The target is Regulator of ribonuclease activity B domain-containing protein, from Caryophanon.

Target sequence: MTTFPQDEDGLVLQELADEGVDFNVLHDIDFFVGAPSEKAANDIKAAIEEADFSAEVAFDEEVNDWTVFVYVSAHLDYDILKEIQETLDALAKPYDGFSDGWAVLLPEQE

Starting nanobody, numbered sequentially along the chain: EVQLVESGGGVVQPGGSLRLSCVASRIIAILSYMAWYRQTPGNQRDWLATIRRNQEEKYADSVKGRFTVSRDNAKNTVYLQMNSLRPEDTALYYCRDPYYDYWGQGTLVTVSS

Folding the sequences together gives this model.
Amino acid sequence: MTTFPQDEDGLVLQELADEGVDFNVLHDIDFFVGAPSEKAANDIKAAIEEADFSAEVAFDEEVNDWTVFVYVSAHLDYDILKEIQETLDALAKPYDGFSDGWAVLLPEQE
Amino acid sequence: EVQLVESGGGVVQPGGSLRLSCVASRIIAILSYMAWYRQTPGNQRDWLATIRRNQEEKYADSVKGRFTVSRDNAKNTVYLQMNSLRPEDTALYYCRDPYYDYWGQGTLVTVSS
């Protein structure tokens, strides 16, 4: 039995494994990148798209924050997830942005 | 469906303390960005605090110094520690996931003498 590292990403991956998620297929994974302004968000989106990721800018009026959503099809692999987060953080940092985690949309269980 | 579930509400005397919890009741893989709100009847929801996975906490001026937001990633849970409670803090308290716009059903806090 392979256990994941005991950090935040590893704990989430362990929970997904406990739920019976198939780690041998590609999943649609959302990554979140925070931005301090509309201009920063658009600059970050452009940088992310230049790096061949799909991205969209969103503004949330309830928390008054800008976010860049990054859409990746990848395996649920600890090293892959870390590498993507590090890449996104590096792309965002020149614009005072930051990587803010990831999520996977799981199918409804019937 | 994913639902956020608040707990920890109750009745407390002025000057007392309560700790609210927020947890996902179904699987969204990370509670990475969470916000706390409160609402009294007939009013809009008031934002109180936010916490991000990789960033500092933010607070509304009305609760700064009295309320503290925190997270426990091992339990995938976000907390709101409320100290020095006042009667005007009486409200229905909600957590929200701003990335997906999920809201909980709320937990009632009553501060009365």

All structures and binding effects here are computational predictions, with no experimental measurements behind them.

## Round 1: Y33K, Y99F

In the binder's CDR1, Tyr33 touches target Val63 and hydrogen-bonds to Asp65. In CDR3, Tyr99 lies against target Phe32, Thr67 and Phe69 and hydrogen-bonds to Asp100. What do these substitutions do?

Result: The pair is predicted to improve binding and becomes the template. Lys33 forms salt bridges with target Asp60 and Asp65, probably suiting this acidic patch. Phe99 keeps the ring's packing without the hydrogen bond.

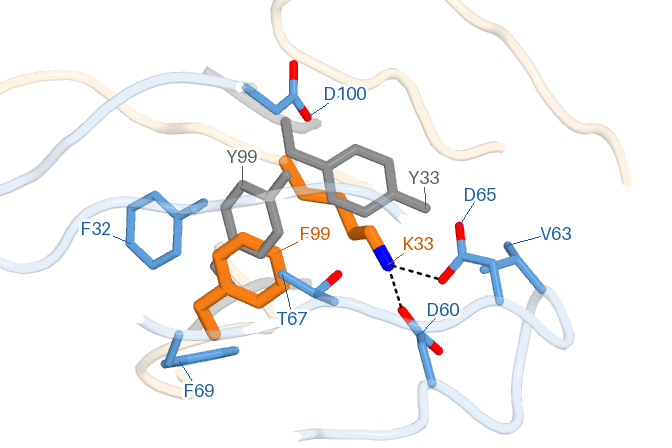
Y99F and Y33K near target Phe32, Asp60 and Asp65, with old side chains gray, new ones orange and target residues blue. Each close-up shows one of several predicted models, with close polar atoms joined by dashes; the description keeps to bonds found in a majority of the models.

## Round 2: S32V, F99V

Binder Ser32 touches target Phe32 and hydrogen-bonds to the Asp100 backbone, while Phe99 rests on Phe32, Thr67 and Phe69. Can valines replace both?

Result: The variant ranks worse. Val32 loses the hydrogen bond and Val99 no longer reaches target Thr67; either could be responsible.

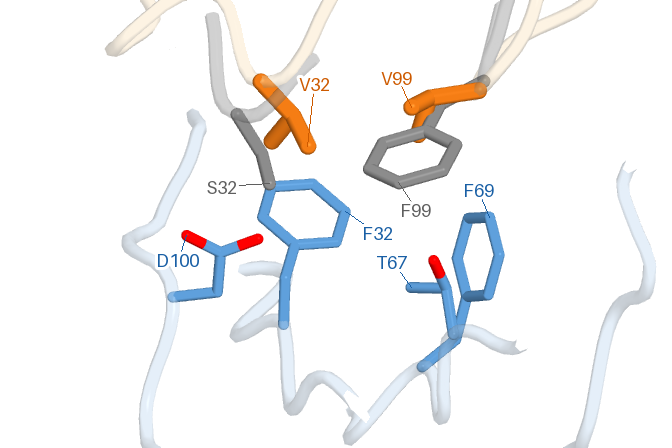
F99V and S32V with target Phe32, Thr67, Phe69 and Asp100.

## Round 3: I30Y, F99K

CDR1's Ile30 sits against target Val12 and Trp102. What if it becomes tyrosine while lysine replaces the Phe99 ring?

Result: This scores far below the template. Tyr30 keeps its packing and hydrogen-bonds to target Glu8. Lys99, the likelier problem, brings a charge to the nonpolar Phe32 and Phe69 and loses Thr67.

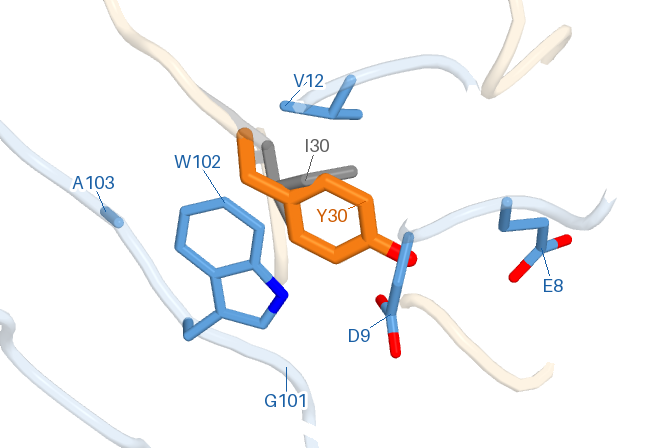
I30Y with target Glu8, Val12 and Trp102.

## Round 4: I30F, T50R

Binder Ile30 again starts on target Val12 and Trp102, and CDR2's Thr50 touches Val63. How do larger residues fare?

Result: The ranking is essentially unchanged, and the template stays. Phe30 has no stable contact, while Arg50 keeps target Val63 and pairs with Asp65. Loss and gain may cancel.

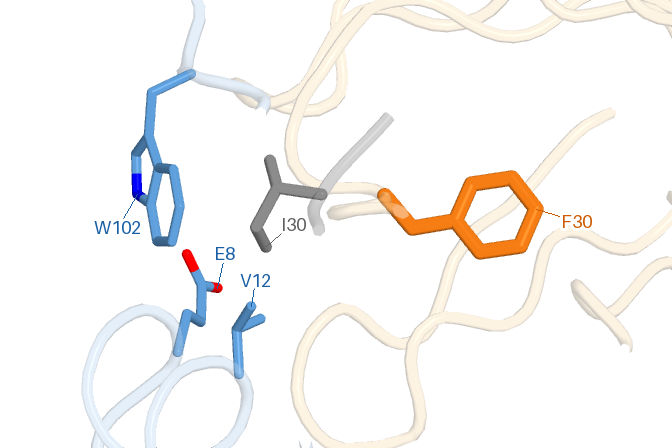
I30F with target Glu8, Val12 and Trp102.

## Round 5: P98L, F99M

CDR3's Pro98 only grazes target Asp60, next to Phe99 on its aromatic patch. What about leucine and methionine?

Result: The design underperforms badly in silico. Leu98 reaches target Val63 and Met99 keeps the ring's partners, although binder Lys33 loses target Asp60. The contacts alone don't explain so large a drop.

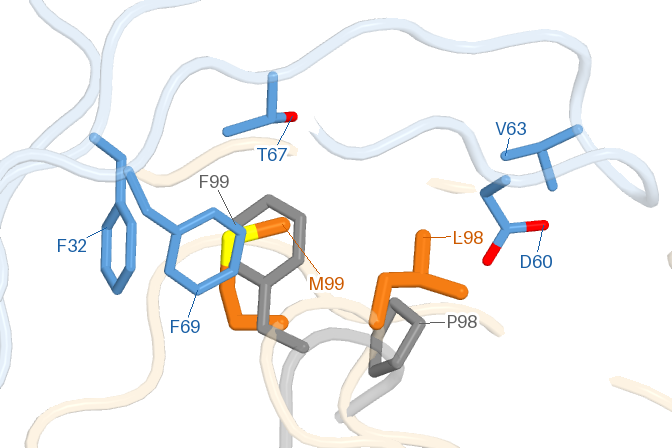
F99M and P98L with target Phe32, Asp60, Val63 and Phe69.

## Round 6: I30R, N54A, Q55G, P98K

Binder Ile30 touches target Val12 and Trp102, and Pro98 skims Asp60. In CDR2, Asn54 meets target Phe98 and bonds through its backbone to Asp100, while Gln55 has no lasting contact. What happens when all change?

Result: The combination scores above the template and replaces it. Arg30 keeps the packing and adds salt bridges to target Glu8 and Asp9, while Lys98 pairs with Asp60 and Glu62. Ala54 preserves the old contacts and Gly55 stays free. The added charges plausibly help, though neither is tested alone.

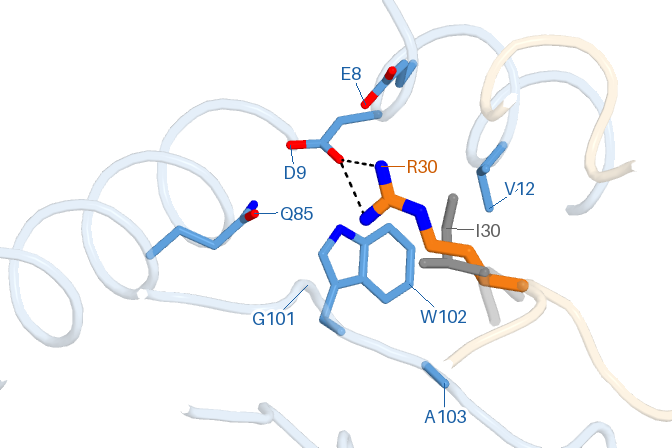
I30R with target Glu8, Asp9, Val12 and Trp102.

## Round 7: R30T, K33E, R52T, F99W

Binder Arg30 pairs with target Glu8 and Asp9, Lys33 with Asp60 and Asp65, and CDR2's Arg52 with Asp65 and Asp100. Phe99 covers target Phe32, Thr67 and Phe69. How does replacing them all play out?

Result: It ranks far worse. Those salt bridges vanish, Glu33 faces like charges, and Trp99 leaves target Phe32. Lost charge complementarity is a likely cause.

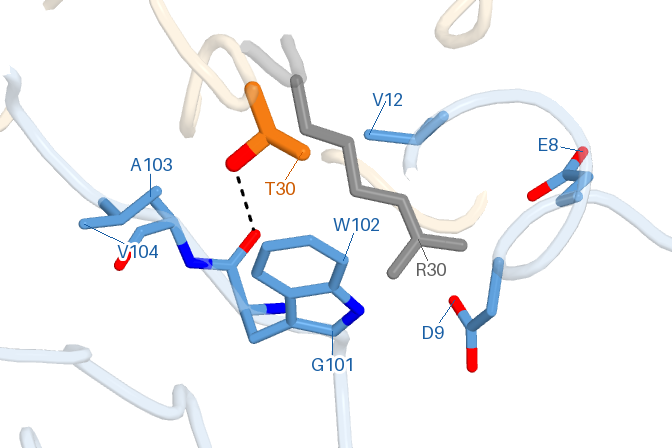
R30T with target Glu8, Asp9, Val12 and Trp102.

## Round 8: I28A, R53Y

CDR1's Ile28 brushes target Val104 and Leu105. CDR2's Arg53 pairs with target Glu8 and bonds through its backbone to Asp100. What do alanine and tyrosine offer?

Result: This design outperforms the template in silico and is carried forward. Ala28 settles against target Glu15 and Leu16 on a helix. Tyr53 hydrogen-bonds to target Glu8, keeps the backbone bond and lies against Glu8, Asp100 and Gly101. Closer packing may outweigh the salt bridges that positions 30 and 53 lose with target Glu8.

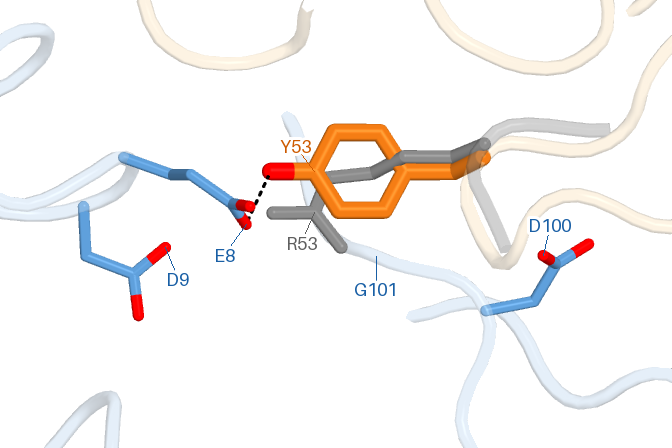
R53Y with target Glu8, Asp100 and Gly101.

## Round 9: R52K, Y53H

Besides pairing with target Asp65 and Asp100, binder Arg52 hydrogen-bonds to Thr67 and the Trp66 backbone. Tyr53 rests on target Glu8. Are similar residues interchangeable here?

Result: The substitutions are predicted to impair binding. Lys52 retains the bridge to target Asp65 but not the wider network, which probably needs arginine's branched tip. His53 still hydrogen-bonds to target Glu8 but no longer lies against it.

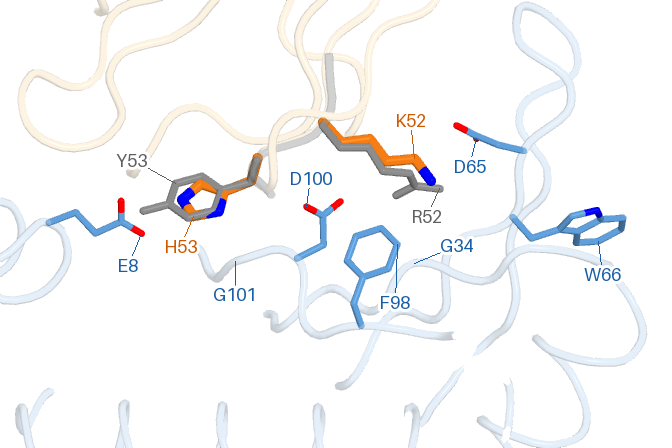
R52K and Y53H with target Glu8, Asp65, Trp66 and Asp100.

## Round 10: A29V, A54S

CDR1's Ala29 has no consistent partner, while Ala54 touches target Phe98 and Asp100. What do slightly larger side chains do?

Result: The variant scores below the template. Val29 grazes target Val104, Ser54 adds a hydrogen bond to Asp100, and binder Arg26 loses its bridge to target Glu19. These contacts give no clear explanation.

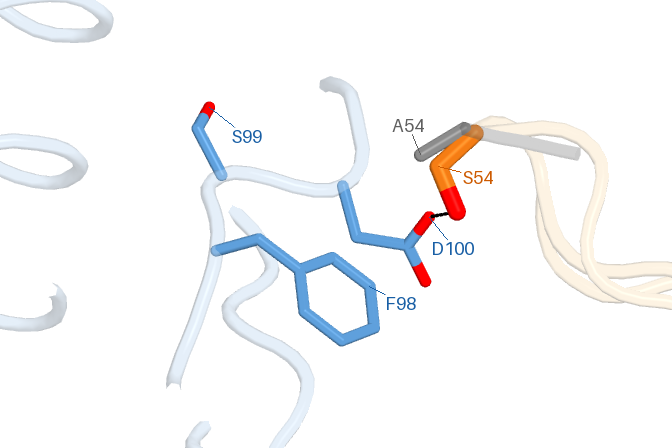
A54S with target Phe98, Ser99 and Asp100.

## Round 11: Y53R, K98N

Binder Tyr53 lies on target Glu8, Asp100 and Gly101, and Lys98 bridges Asp60 and Glu62. What if the positive charge moves from 98 to 53?

Result: The design ranks far worse. Arg53 pairs with target Glu8, but Asn98 only hydrogen-bonds to Asp60. Since Arg53 also appeared in earlier templates, losing Lys98 may account for much of the drop.

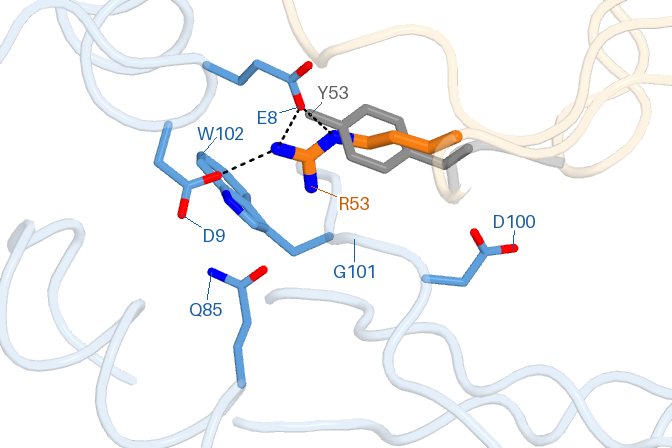
Y53R with target Glu8, Asp100 and Gly101.

## Round 12: A28I, R30G, A54N, E56T

Binder Ala28 touches target Glu15 and Leu16, Arg30 holds Asp9, Val12 and Trp102, and Ala54 meets Phe98. CDR2's Glu56 sits near the like-charged target Asp65. How does this set compare?

Result: It underperforms in silico. Thr56 removes the charge clash and Asn54 keeps target Phe98, but Ile28 leaves the helix and Gly30 makes only glancing contact. The CDR1 losses probably dominate.

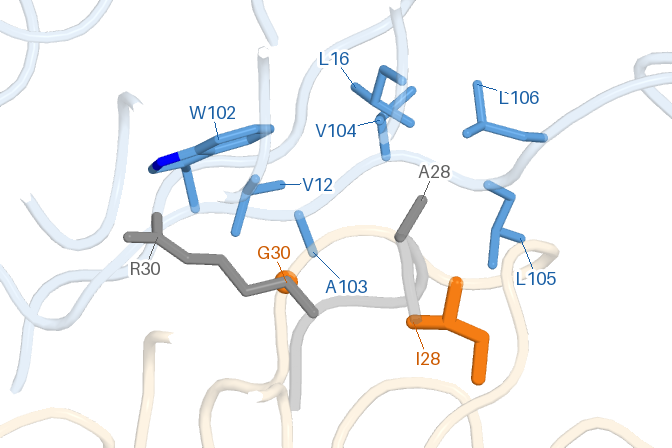
R30G and A28I with target Val12, Leu16 and Trp102.

## Round 13: R30L, Y53G

Binder Arg30 and Tyr53 engage neighboring target residues, Asp9 and Glu8. Can leucine and glycine stand in?

Result: This pair is predicted to impair binding. Leu30 finds no stable partner, and Gly53 keeps only the backbone bond to target Asp100, suggesting that the lost side-chain contacts matter.

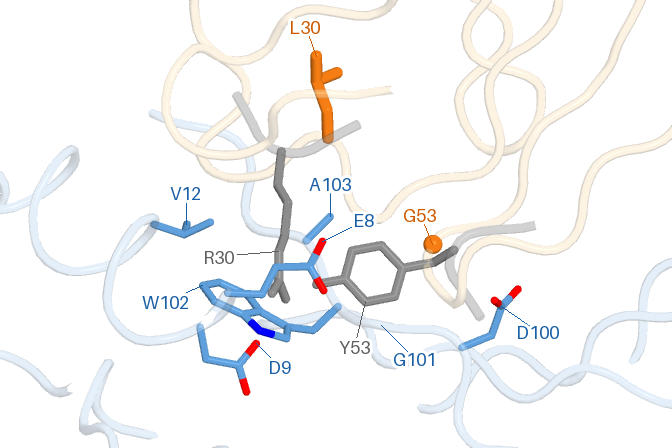
R30L and Y53G with target Glu8, Asp9, Asp100 and Trp102.

## Round 14: K33H, Y53R

Binder Lys33 bridges target Asp60 and Asp65, while Tyr53 hydrogen-bonds to Glu8. What about histidine and arginine?

Result: The variant ranks worse. Arg53 pairs with target Glu8, but His33, shorter and usually neutral, hardly reaches Asp65. Its missing salt bridges are a plausible cause.

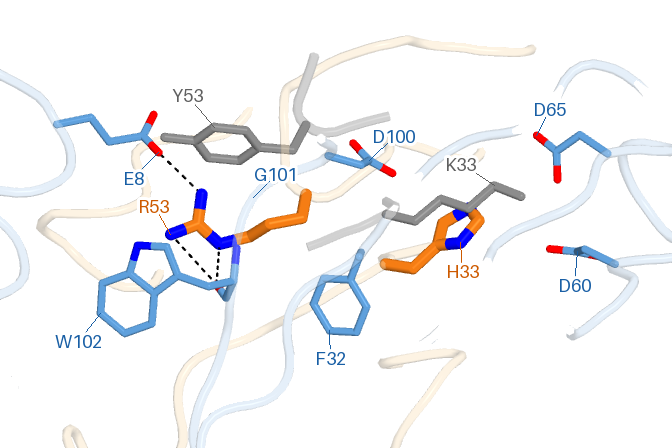
Y53R and K33H with target Glu8, Asp60 and Asp65.

## Round 15: K33E, Y53H

Binder Lys33 again starts between target Asp60 and Asp65, with Tyr53 against Glu8. How do a reversed charge and a smaller ring fare?

Result: They score below the template. Glu33 sits near target Asp60 and Asp100, where repulsion is likely, and His53 again loses the packing against Glu8.

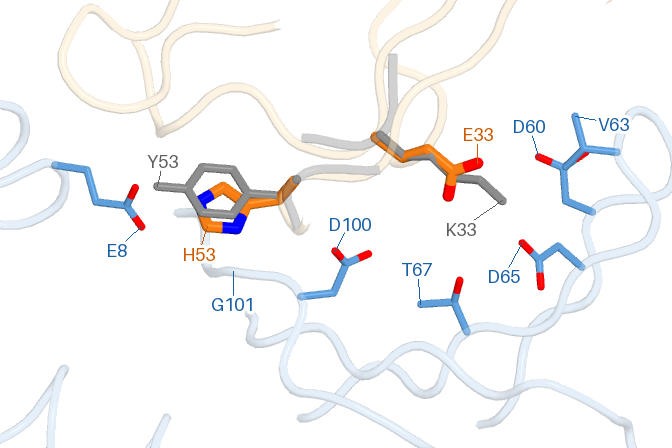
Y53H and K33E with target Glu8, Asp60, Asp65 and Asp100.

## Round 16: R30I, R52K, F99I, Y100V

Binder Arg30 pairs with target Asp9, and Arg52 with Asp65 and Asp100. Phe99 and CDR3's Tyr100 share target Phe32, and Tyr100 also hydrogen-bonds to Asp30. What follows from exchanging them all?

Result: The change is predicted to impair binding severely. Ile30 keeps only target Trp102 and Lys52 only Asp65, while Ile99 loses Thr67 and Val100 disengages. The losses probably add up.

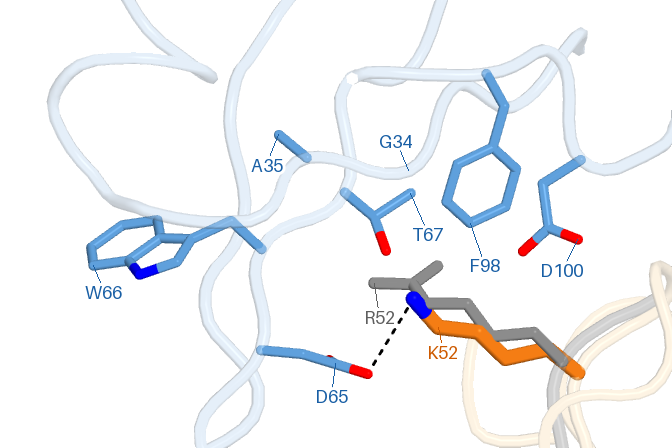
R52K with target Asp65, Trp66, Thr67 and Asp100.

## Round 17: A28F, A35N, T50R, Y102G

Binder Ala28 touches target Glu15 and Leu16, and Thr50 touches Val63. CDR1's Ala35 and CDR3's Tyr102 merely brush target Glu62 and Leu105, respectively. What is the combined effect?

Result: The design ranks worse, although Phe28 reaches target Leu16, Val21 and Leu106 and Arg50 pairs with Asp65. Asn35 and Gly102 make little or no contact. Phenylalanine's bulk may shift CDR1, which loses target Glu15 and Glu19.

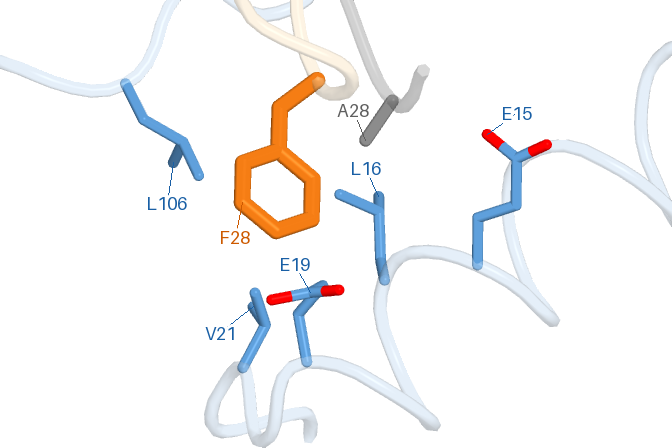
A28F with target Glu15, Leu16, Val21 and Leu106.

## What this target wants

The best design comes from round 8 and carries I28A, I30R, Y33K, R53Y, N54A, Q55G, P98K and Y99F. It ranks far better than the start, with a confidently predicted interface.

Final sequence: EVQLVESGGGVVQPGGSLRLSCVASRIAARLSKMAWYRQTPGNQRDWLATIRYAGEEKYADSVKGRFTVSRDNAKNTVYLQMNSLRPEDTALYYCRDKFYDYWGQGTLVTVSS

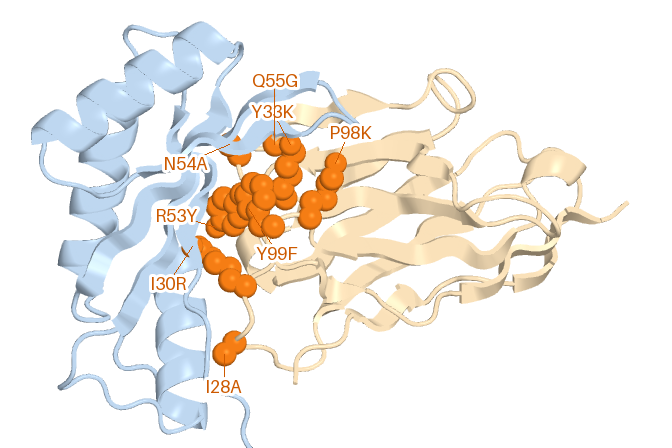
The final complex, with the target pale blue, the binder pale orange and changed side chains as orange spheres.

Because substitutions always came in groups, individual preferences remain inferences. The predictions favor long, positive side chains facing the target's acids: binder Arg30 at Asp9, Lys33 and Lys98 around Asp60, Glu62 and Asp65, and Arg52 spanning Asp65 and Asp100.

They also favor aromatic rings, with binder Phe99 and Tyr100 around target Phe32 and Tyr53 against Glu8 and Gly101. Small alanines appear to suit binder positions 28 and 54. On this evidence, avoid an acid at binder position 33, lysine at 52, bulk at 28, non-aromatic residues at 99, and removing the charge at 30 or 98.